User: The target is a helix-turn-helix protein from Burkholderiales.

Target sequence: MKERPSPRKGSPSAESKRHFAGTDNPRHLRIINALQVRPRPREDVDRISGASNGPELIAELRRRGLDVPCSRTPCIDKDGFEVLRGIYHLTDSDKARLCAWLARRAKGGRP

Starting minibinder: MSEFEKYLDETGYKFMKKFPEIIEVFGIKEAEKIRKKYYEIHLFLYEKIKDLEIAKEVLKEVNEFIDELIKEKKQ

Folding the sequences together gives this model.
Amino acid sequence: MKERPSPRKGSPSAESKRHFAGTDNPRHLRIINALQVRPRPREDVDRISGASNGPELIAELRRRGLDVPCSRTPCIDKDGFEVLRGIYHLTDSDKARLCAWLARRAKGGRP
Amino acid sequence: MSEFEKYLDETGYKFMKKFPEIIEVFGIKEAEKIRKKYYEIHLFLYEKIKDLEIAKEVLKEVNEFIDELIKEKKQ
Repeated sequence: MKERPSPRKGSPSAESKRHFAGTDNPRHLRIINALQVRPRPREDVDRISGASNGPELIAELRRRGLDVPCSRTPCIDKDGFEVLRGIYHLTDSDKARLCAWLARRAKGGRP
Repeated sequence: MSEFEKYLDETGYKFMKKFPEIIEVFGIKEAEKIRKKYYEIHLFLYEKIKDLEIAKEVLKEVNEFIDELIKEKKQ
């Protein structure tokens, strides 16, 4: 019998982390769409979410199985100060998990 | 947010909602190729064209083409 890692096959944590659990939240869906087009600074995510909720919505997406990394990039703010600006993006793995979720949706819950 | 950006966001959202049908019709491998190209076109419009009327014309043609392919495949 070949040895197979148990954590990869039976772990609930691996399932929640390695696939996207999905969402019906319109704000999640708008953020996902926006990130599929291009990376977005935090200000775009906040605008899409309604001002002060963007990071929480990203955290919710991460809890549901996306990575959505945030790269920190130097920039000049509107007051002329140099700050680090968060830029969110979807990894290739994120895009694959989204695609798999949408495929499951097509089979089990077509609109 | 400009009308141009708003239009791109709305058409991208509509495509995302349609993507399960695209997967069902073409299979996941071909659907992924369609998705990549669709978002590449969006990015090109956003970065290089920056013109609402051109974006409308281009995306209307792209969306109509996809709809034609779906219709033909279902026949």

Expert: Every structure and binding outcome here is a prediction, with no measurement behind it.

User: Binder L43, in helix 2, only grazes target V37 and R38. Is the L43M mutant predicted to be better, worse or a tie?

Expert: A tie, so the starting design remains the incumbent. Methionine rests against target R38 and P39, and binder D9 gains a salt bridge to R38, but these contacts bring no clear advantage.

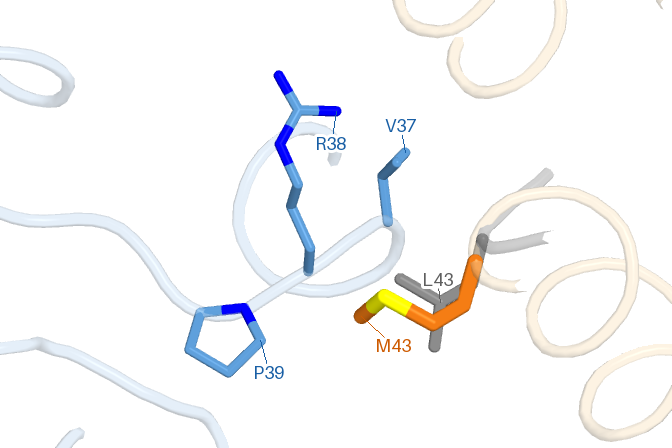
L43M beside target V37, R38 and P39, with the old side chain gray, the new one orange and target residues blue. Only one of the repeated predictions is pictured each time, with dashes for its possible hydrogen bonds; the text counts only contacts that most of the models share.

User: Binder I23, in helix 1, lies against target L102 and A103. Does I23R improve predicted binding?

Expert: No, it makes it worse. The mutant cannot be placed reliably, probably because a charged side chain suits this nonpolar patch poorly.

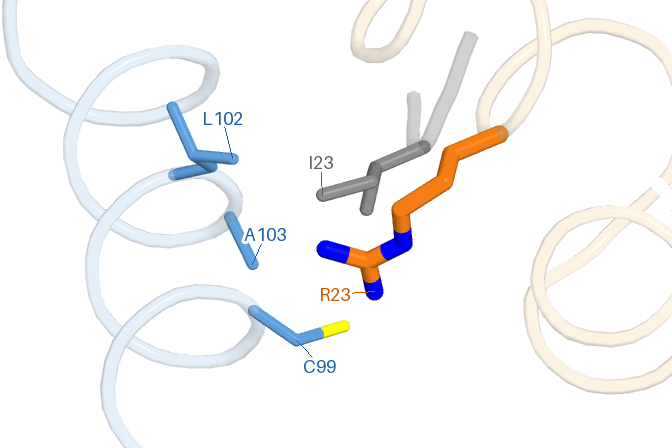
I23R near target C99, L102 and A103.

User: I23L offers the same target pair a nonpolar side chain. Is modelled binding impaired?

Expert: Yes, impaired, and the binding mode is again uncertain. Leucine matches isoleucine in size but branches farther from the backbone, so shape seems to matter as well as hydrophobicity.

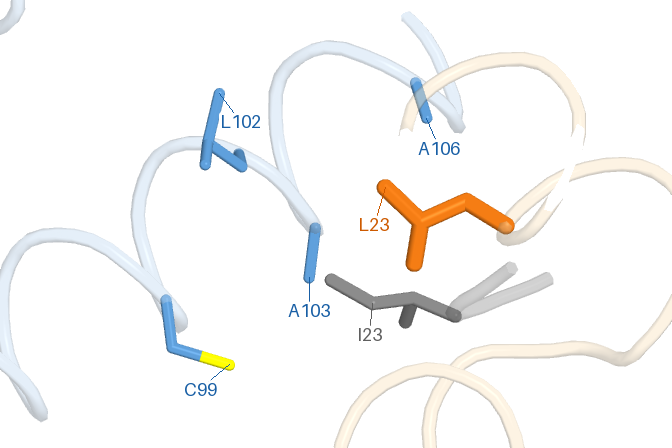
I23L near target C99, L102, A103 and A106.

User: Binder D9 in helix 1 skims target N33 and R40, while Y46 in helix 2 leans on target R38 and hydrogen-bonds to it. Does D9H/Y46T do anything to predicted binding?

Expert: Yes, it weakens it, and no dependable complex emerges. Losing either an acid or an aromatic ring near the target's arginines could be responsible.

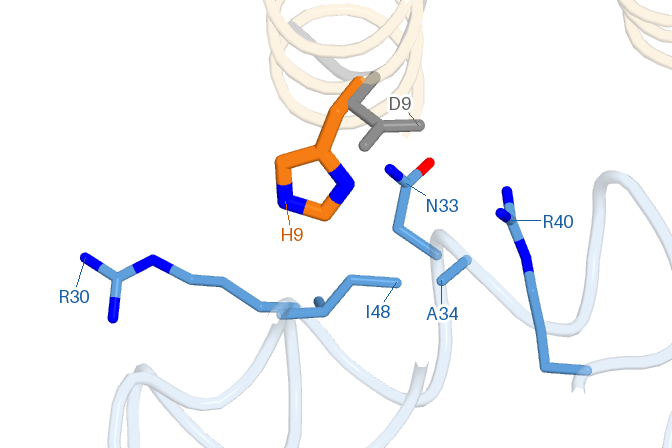
D9H with target R30, N33, A34, R40 and I48.

User: Y46S alone removes the binder's ring from target R38. Compared with the incumbent, has computed binding improved?

Expert: No, it has declined. The new contacts are uncertain, but serine is probably too short to lie along the arginine as tyrosine does.

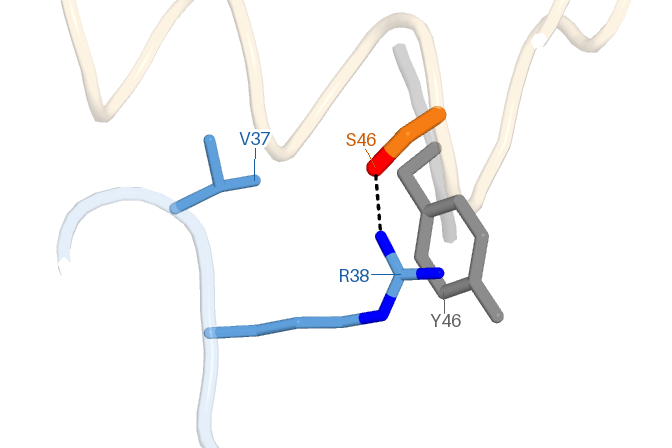
Y46S beside target V37 and R38.

User: Binder G12, like D9 in the same helix, just brushes target N33. In which direction does D9E/G12I push predicted binding?

Expert: Downward, with no trustworthy placement. Isoleucine may crowd a spot where glycine leaves room, though the longer acid could also be at fault.

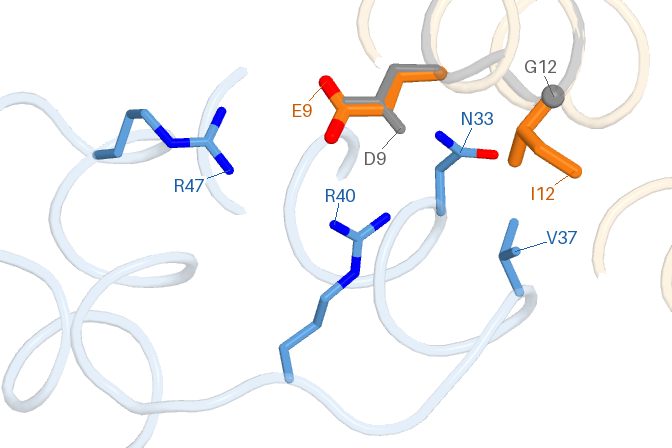
D9E/G12I laid onto the earlier design's pose, with target N33, V37, R40 and R47.

User: Binder R35, in helix 2, hydrogen-bonds to target Q36. How do the predictions tag R35K: better, worse or tie?

Expert: Better, by a large margin, and it becomes the incumbent. Lysine only grazes target Q36 and C99, but binder P20 now meets target R105, and binder I23 reaches target A106. The slimmer cation may let helix 1 settle against that target helix.

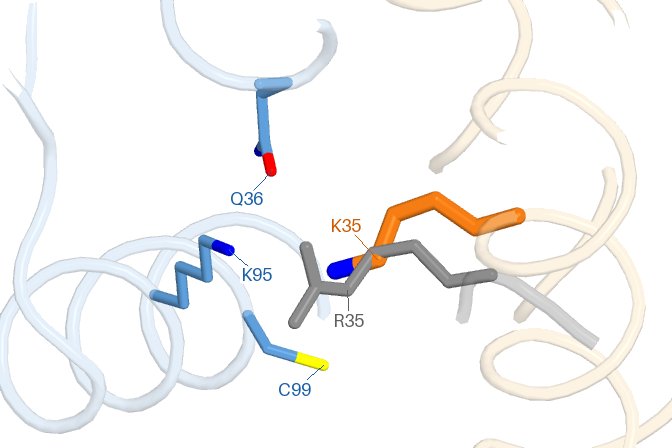
R35K near target Q36, K95 and C99.

User: With K35 carried forward, binder L43 sits against target V37 and R38. Does L43A improve expected binding?

Expert: No, it makes it far worse. No reliable complex is predicted; alanine's lone methyl likely leaves a gap over the target's valine.

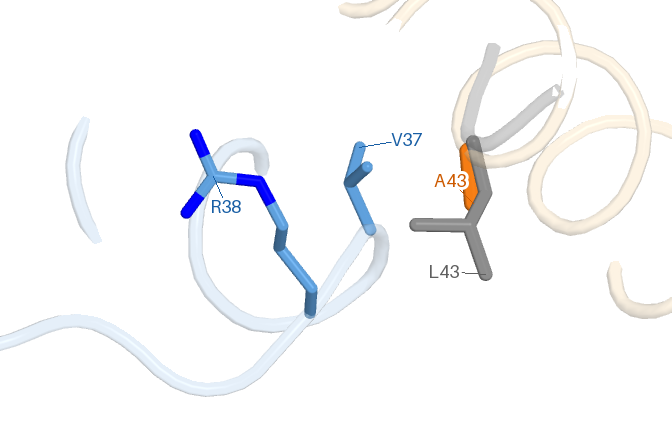
L43A beside target V37 and R38.

User: In binder helix 1, Y13 covers target L29 and R30, and F19 touches target L102. Is predicted binding impaired by Y13F/F19V?

Expert: Yes, severely. F13 keeps target L29 and adds a backbone hydrogen bond to N33 but leaves R30, while V19 still touches L102. Binder K35 gains a hydrogen bond to target Q36, yet binder E10 loses its salt bridge to target R30, and binder M16 and P20 part from target I32 and R105, respectively. Either substitution might unseat helix 1.

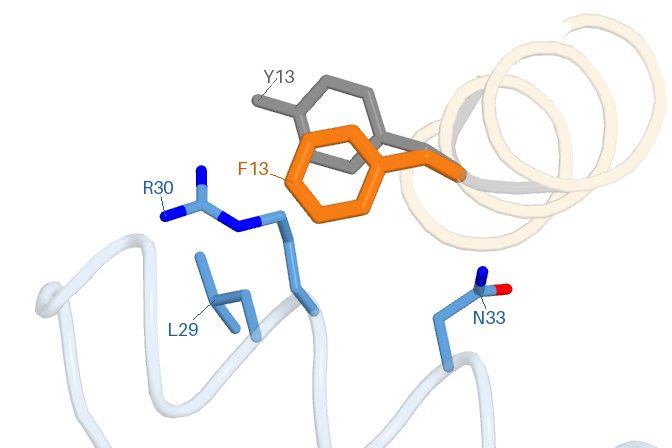
Y13F with target L29, R30 and N33, the old binder laid onto the new pose.

User: Binder D9 now has a salt bridge to target R40, a backbone hydrogen bond to N33 and contact with I48. Binder E24, also in helix 1, hardly reaches target A106. Does D9S/E24Y affect modelled binding at all?

Expert: Yes, it weakens it greatly, leaving the placement unresolved. Serine cannot keep the salt bridge, a plausible cause, although the bulky tyrosine may contribute.

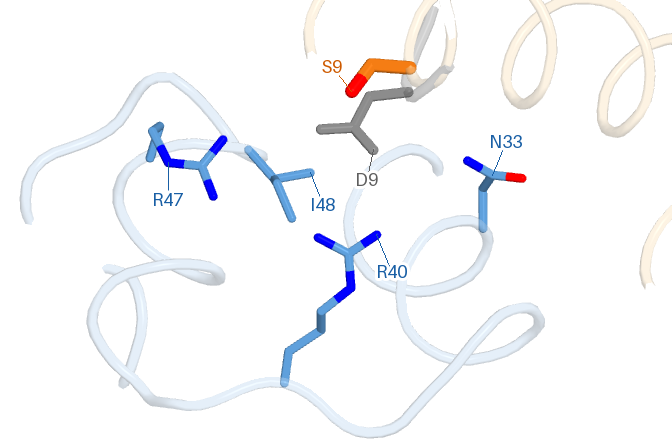
D9S laid onto the earlier design's pose, with target N33, R40, R47 and I48.

User: Take L43M again, now that the binder's leucine rests on target V37 and R38. Compared with the incumbent, has predicted binding improved?

Expert: No, it has declined sharply. Methionine touches only R38, binder H42 also loses target V37, and the salt bridge from binder E10 to target R30 disappears. A previously neutral substitution becomes costly, perhaps because leucine fits more closely in the K35 design.

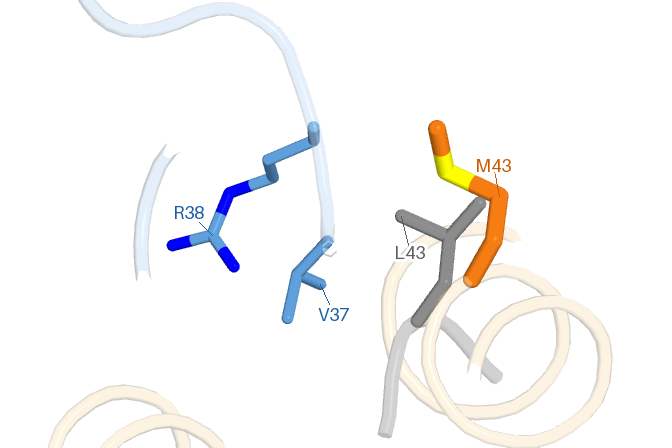
L43M beside target V37 and R38.

User: F19V alone shrinks the binder side chain on target L102. Which way does it push computed binding?

Expert: Steeply downward. Valine still touches L102, but binder E10, P20 and I23 lose target R30, R105 and A106, respectively. The larger ring probably helps position the whole helix.

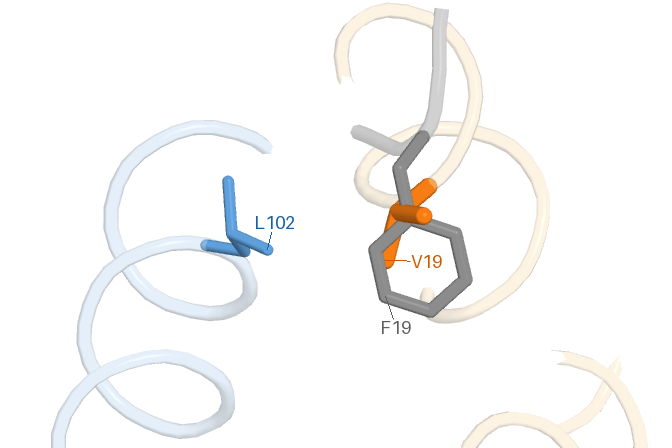
F19V beside target L102.

User: Binder Y46 still lies along target R38 and hydrogen-bonds to it. Is the prediction for Y46F better, worse or a tie?

Expert: A tie, so the incumbent keeps tyrosine. Phenylalanine stays against R38 without the hydrogen bond. Together with Y46S, this suggests that the ring matters more than the hydroxyl.

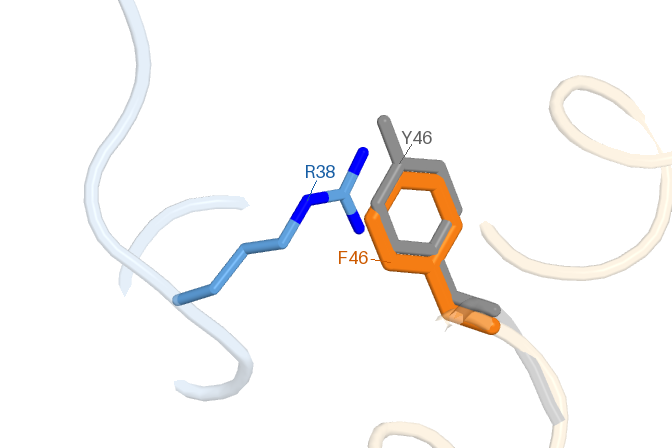
Y46F beside target R38.

User: Y13F alone takes the hydroxyl off the binder ring covering target L29 and R30. Does it improve predicted binding?

Expert: No, it makes it worse. Phenylalanine touches the same residues, so the contacts do not explain the loss.

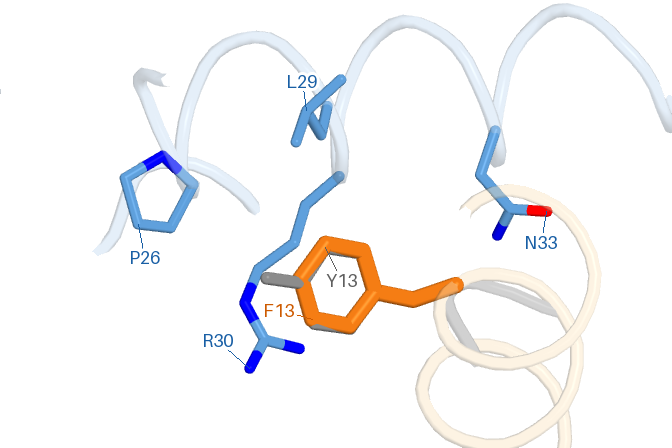
Y13F with target P26, L29, R30 and N33.

User: Binder E10, in helix 1, pairs with target R30, which binder Y13 also covers along with L29. Is expected binding impaired by E10Q/Y13Q?

Expert: Yes, badly, and no convincing arrangement emerges. Removing both the charge and the ring likely leaves R30 poorly held, though their effects cannot be separated.

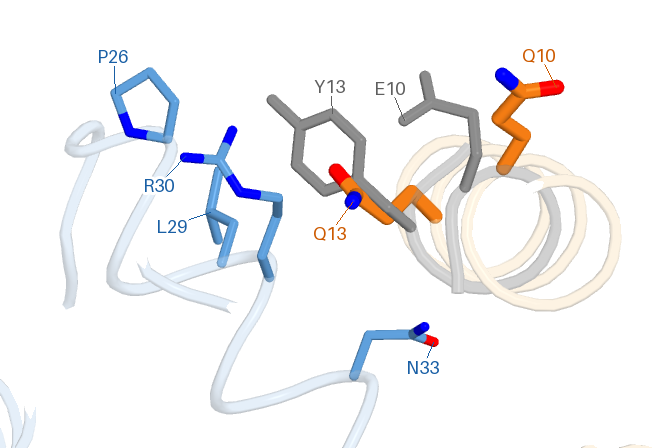
E10Q/Y13Q with target P26, L29, R30 and N33.

User: Binder M16, in helix 1, nestles against target L29, I32 and N33, with binder F19 on target L102. Does M16F/F19Y do anything to predicted binding?

Expert: Yes, it strengthens it, and this mutant becomes the incumbent. F16 keeps methionine's partners and also reaches L102, which Y19 still touches. Binder Y39 gains hydrogen bonds to target N33 and Q36, and binder K35 to Q36. Meanwhile binder D9 loses its backbone hydrogen bond to N33, and binder P20 and I23 leave target L102 and A103, respectively. F16 may help by spanning two target helices, but neither substitution is tested alone.

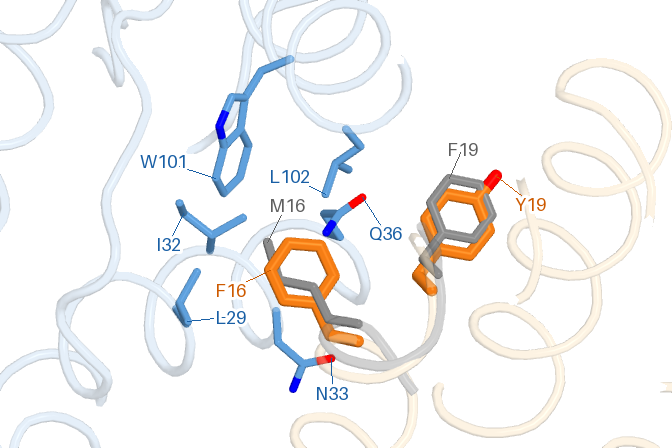
M16F/F19Y with target L29, I32, N33, Q36, W101 and L102.

User: F16H changes the binder ring now lying among target L29, I32, N33 and L102. Has modelled binding improved over the incumbent?

Expert: No, it has fallen a long way. The geometry is uncertain, but histidine is probably too polar for this largely hydrophobic patch.

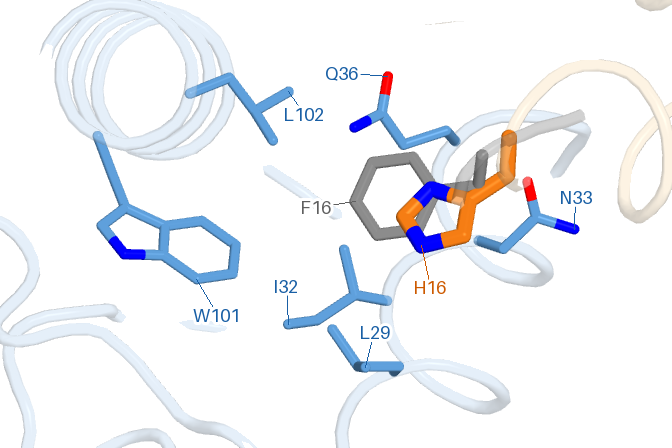
F16H with target L29, I32, N33, Q36, W101 and L102.

User: Binder H42, in helix 2, touches target V37. In which direction does H42N push predicted binding?

Expert: Nowhere; it stays about level, and the incumbent keeps histidine. Asparagine also touches V37, so this contact seems not to need a ring.

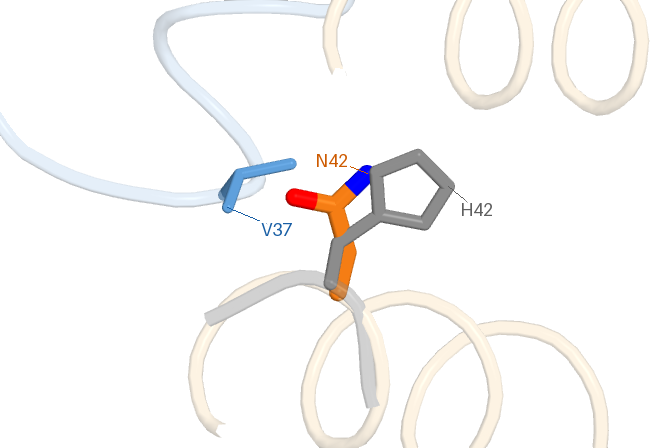
H42N beside target V37.

User: Binder Y39, in helix 2, hydrogen-bonds to target N33 and Q36 and rests on Q36 and V37. Tag the prediction for Y39F: better, worse or tie.

Expert: Worse, by a large margin. Phenylalanine retains only V37, and the binder shifts. Its Y13 moves from target L29 and R30 to N33 and A34, its E10 loses R30, and its D9 gains a salt bridge to target R38. The hydroxyl's hydrogen bonds appear to hold the interface in register.

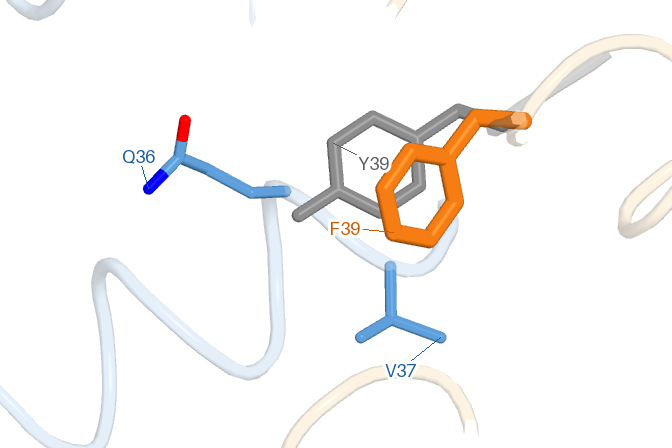
Y39F with target Q36 and V37, the old binder laid onto the new pose.

User: Which design is best overall?

Expert: M16F/F19Y/R35K, which has a confidently modelled interface and is predicted to bind far better than the start.

Final sequence: MSEFEKYLDETGYKFFKKYPEIIEVFGIKEAEKIKKKYYEIHLFLYEKIKDLEIAKEVLKEVNEFIDELIKEKKQ

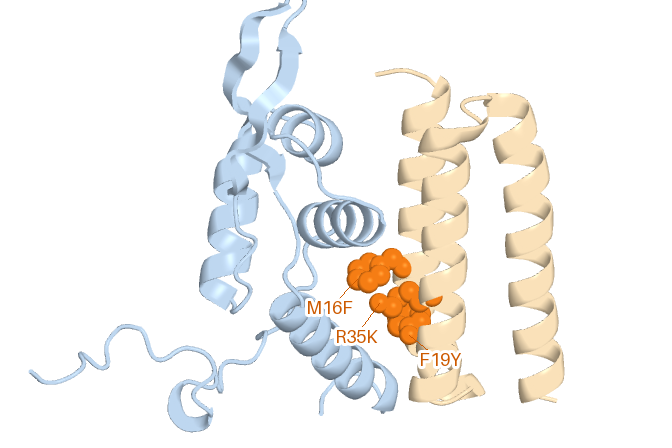
The final complex, with the target pale blue, the binder pale orange and the M16F/F19Y/R35K side chains as orange spheres.

User: What does this target want from a binder?

Expert: On binder helix 1, the predictions favor F16 and Y19 together over the hydrophobic patch of target L29, I32 and L102, with isoleucine at 23 against L102 and A106. They favor tyrosine at 13 over target L29 and R30. Acids at binder 9 and 10 pair with target R40, R47 and R30, though they are only ever changed alongside other positions.

On helix 2, the predictions favor lysine over arginine at 35, tyrosine at 39 to hydrogen-bond with target N33 and Q36, and leucine at 43 and an aromatic ring at 46 against target R38. Binder position 42 tolerates asparagine, and 46 can spare its hydroxyl.

They disfavor small side chains at binder 19, 43 and 46, histidine at 16, and arginine at 23. Even conservative substitutions carry a predicted cost: I23L, Y13F, Y39F and, once K35 is present, L43M.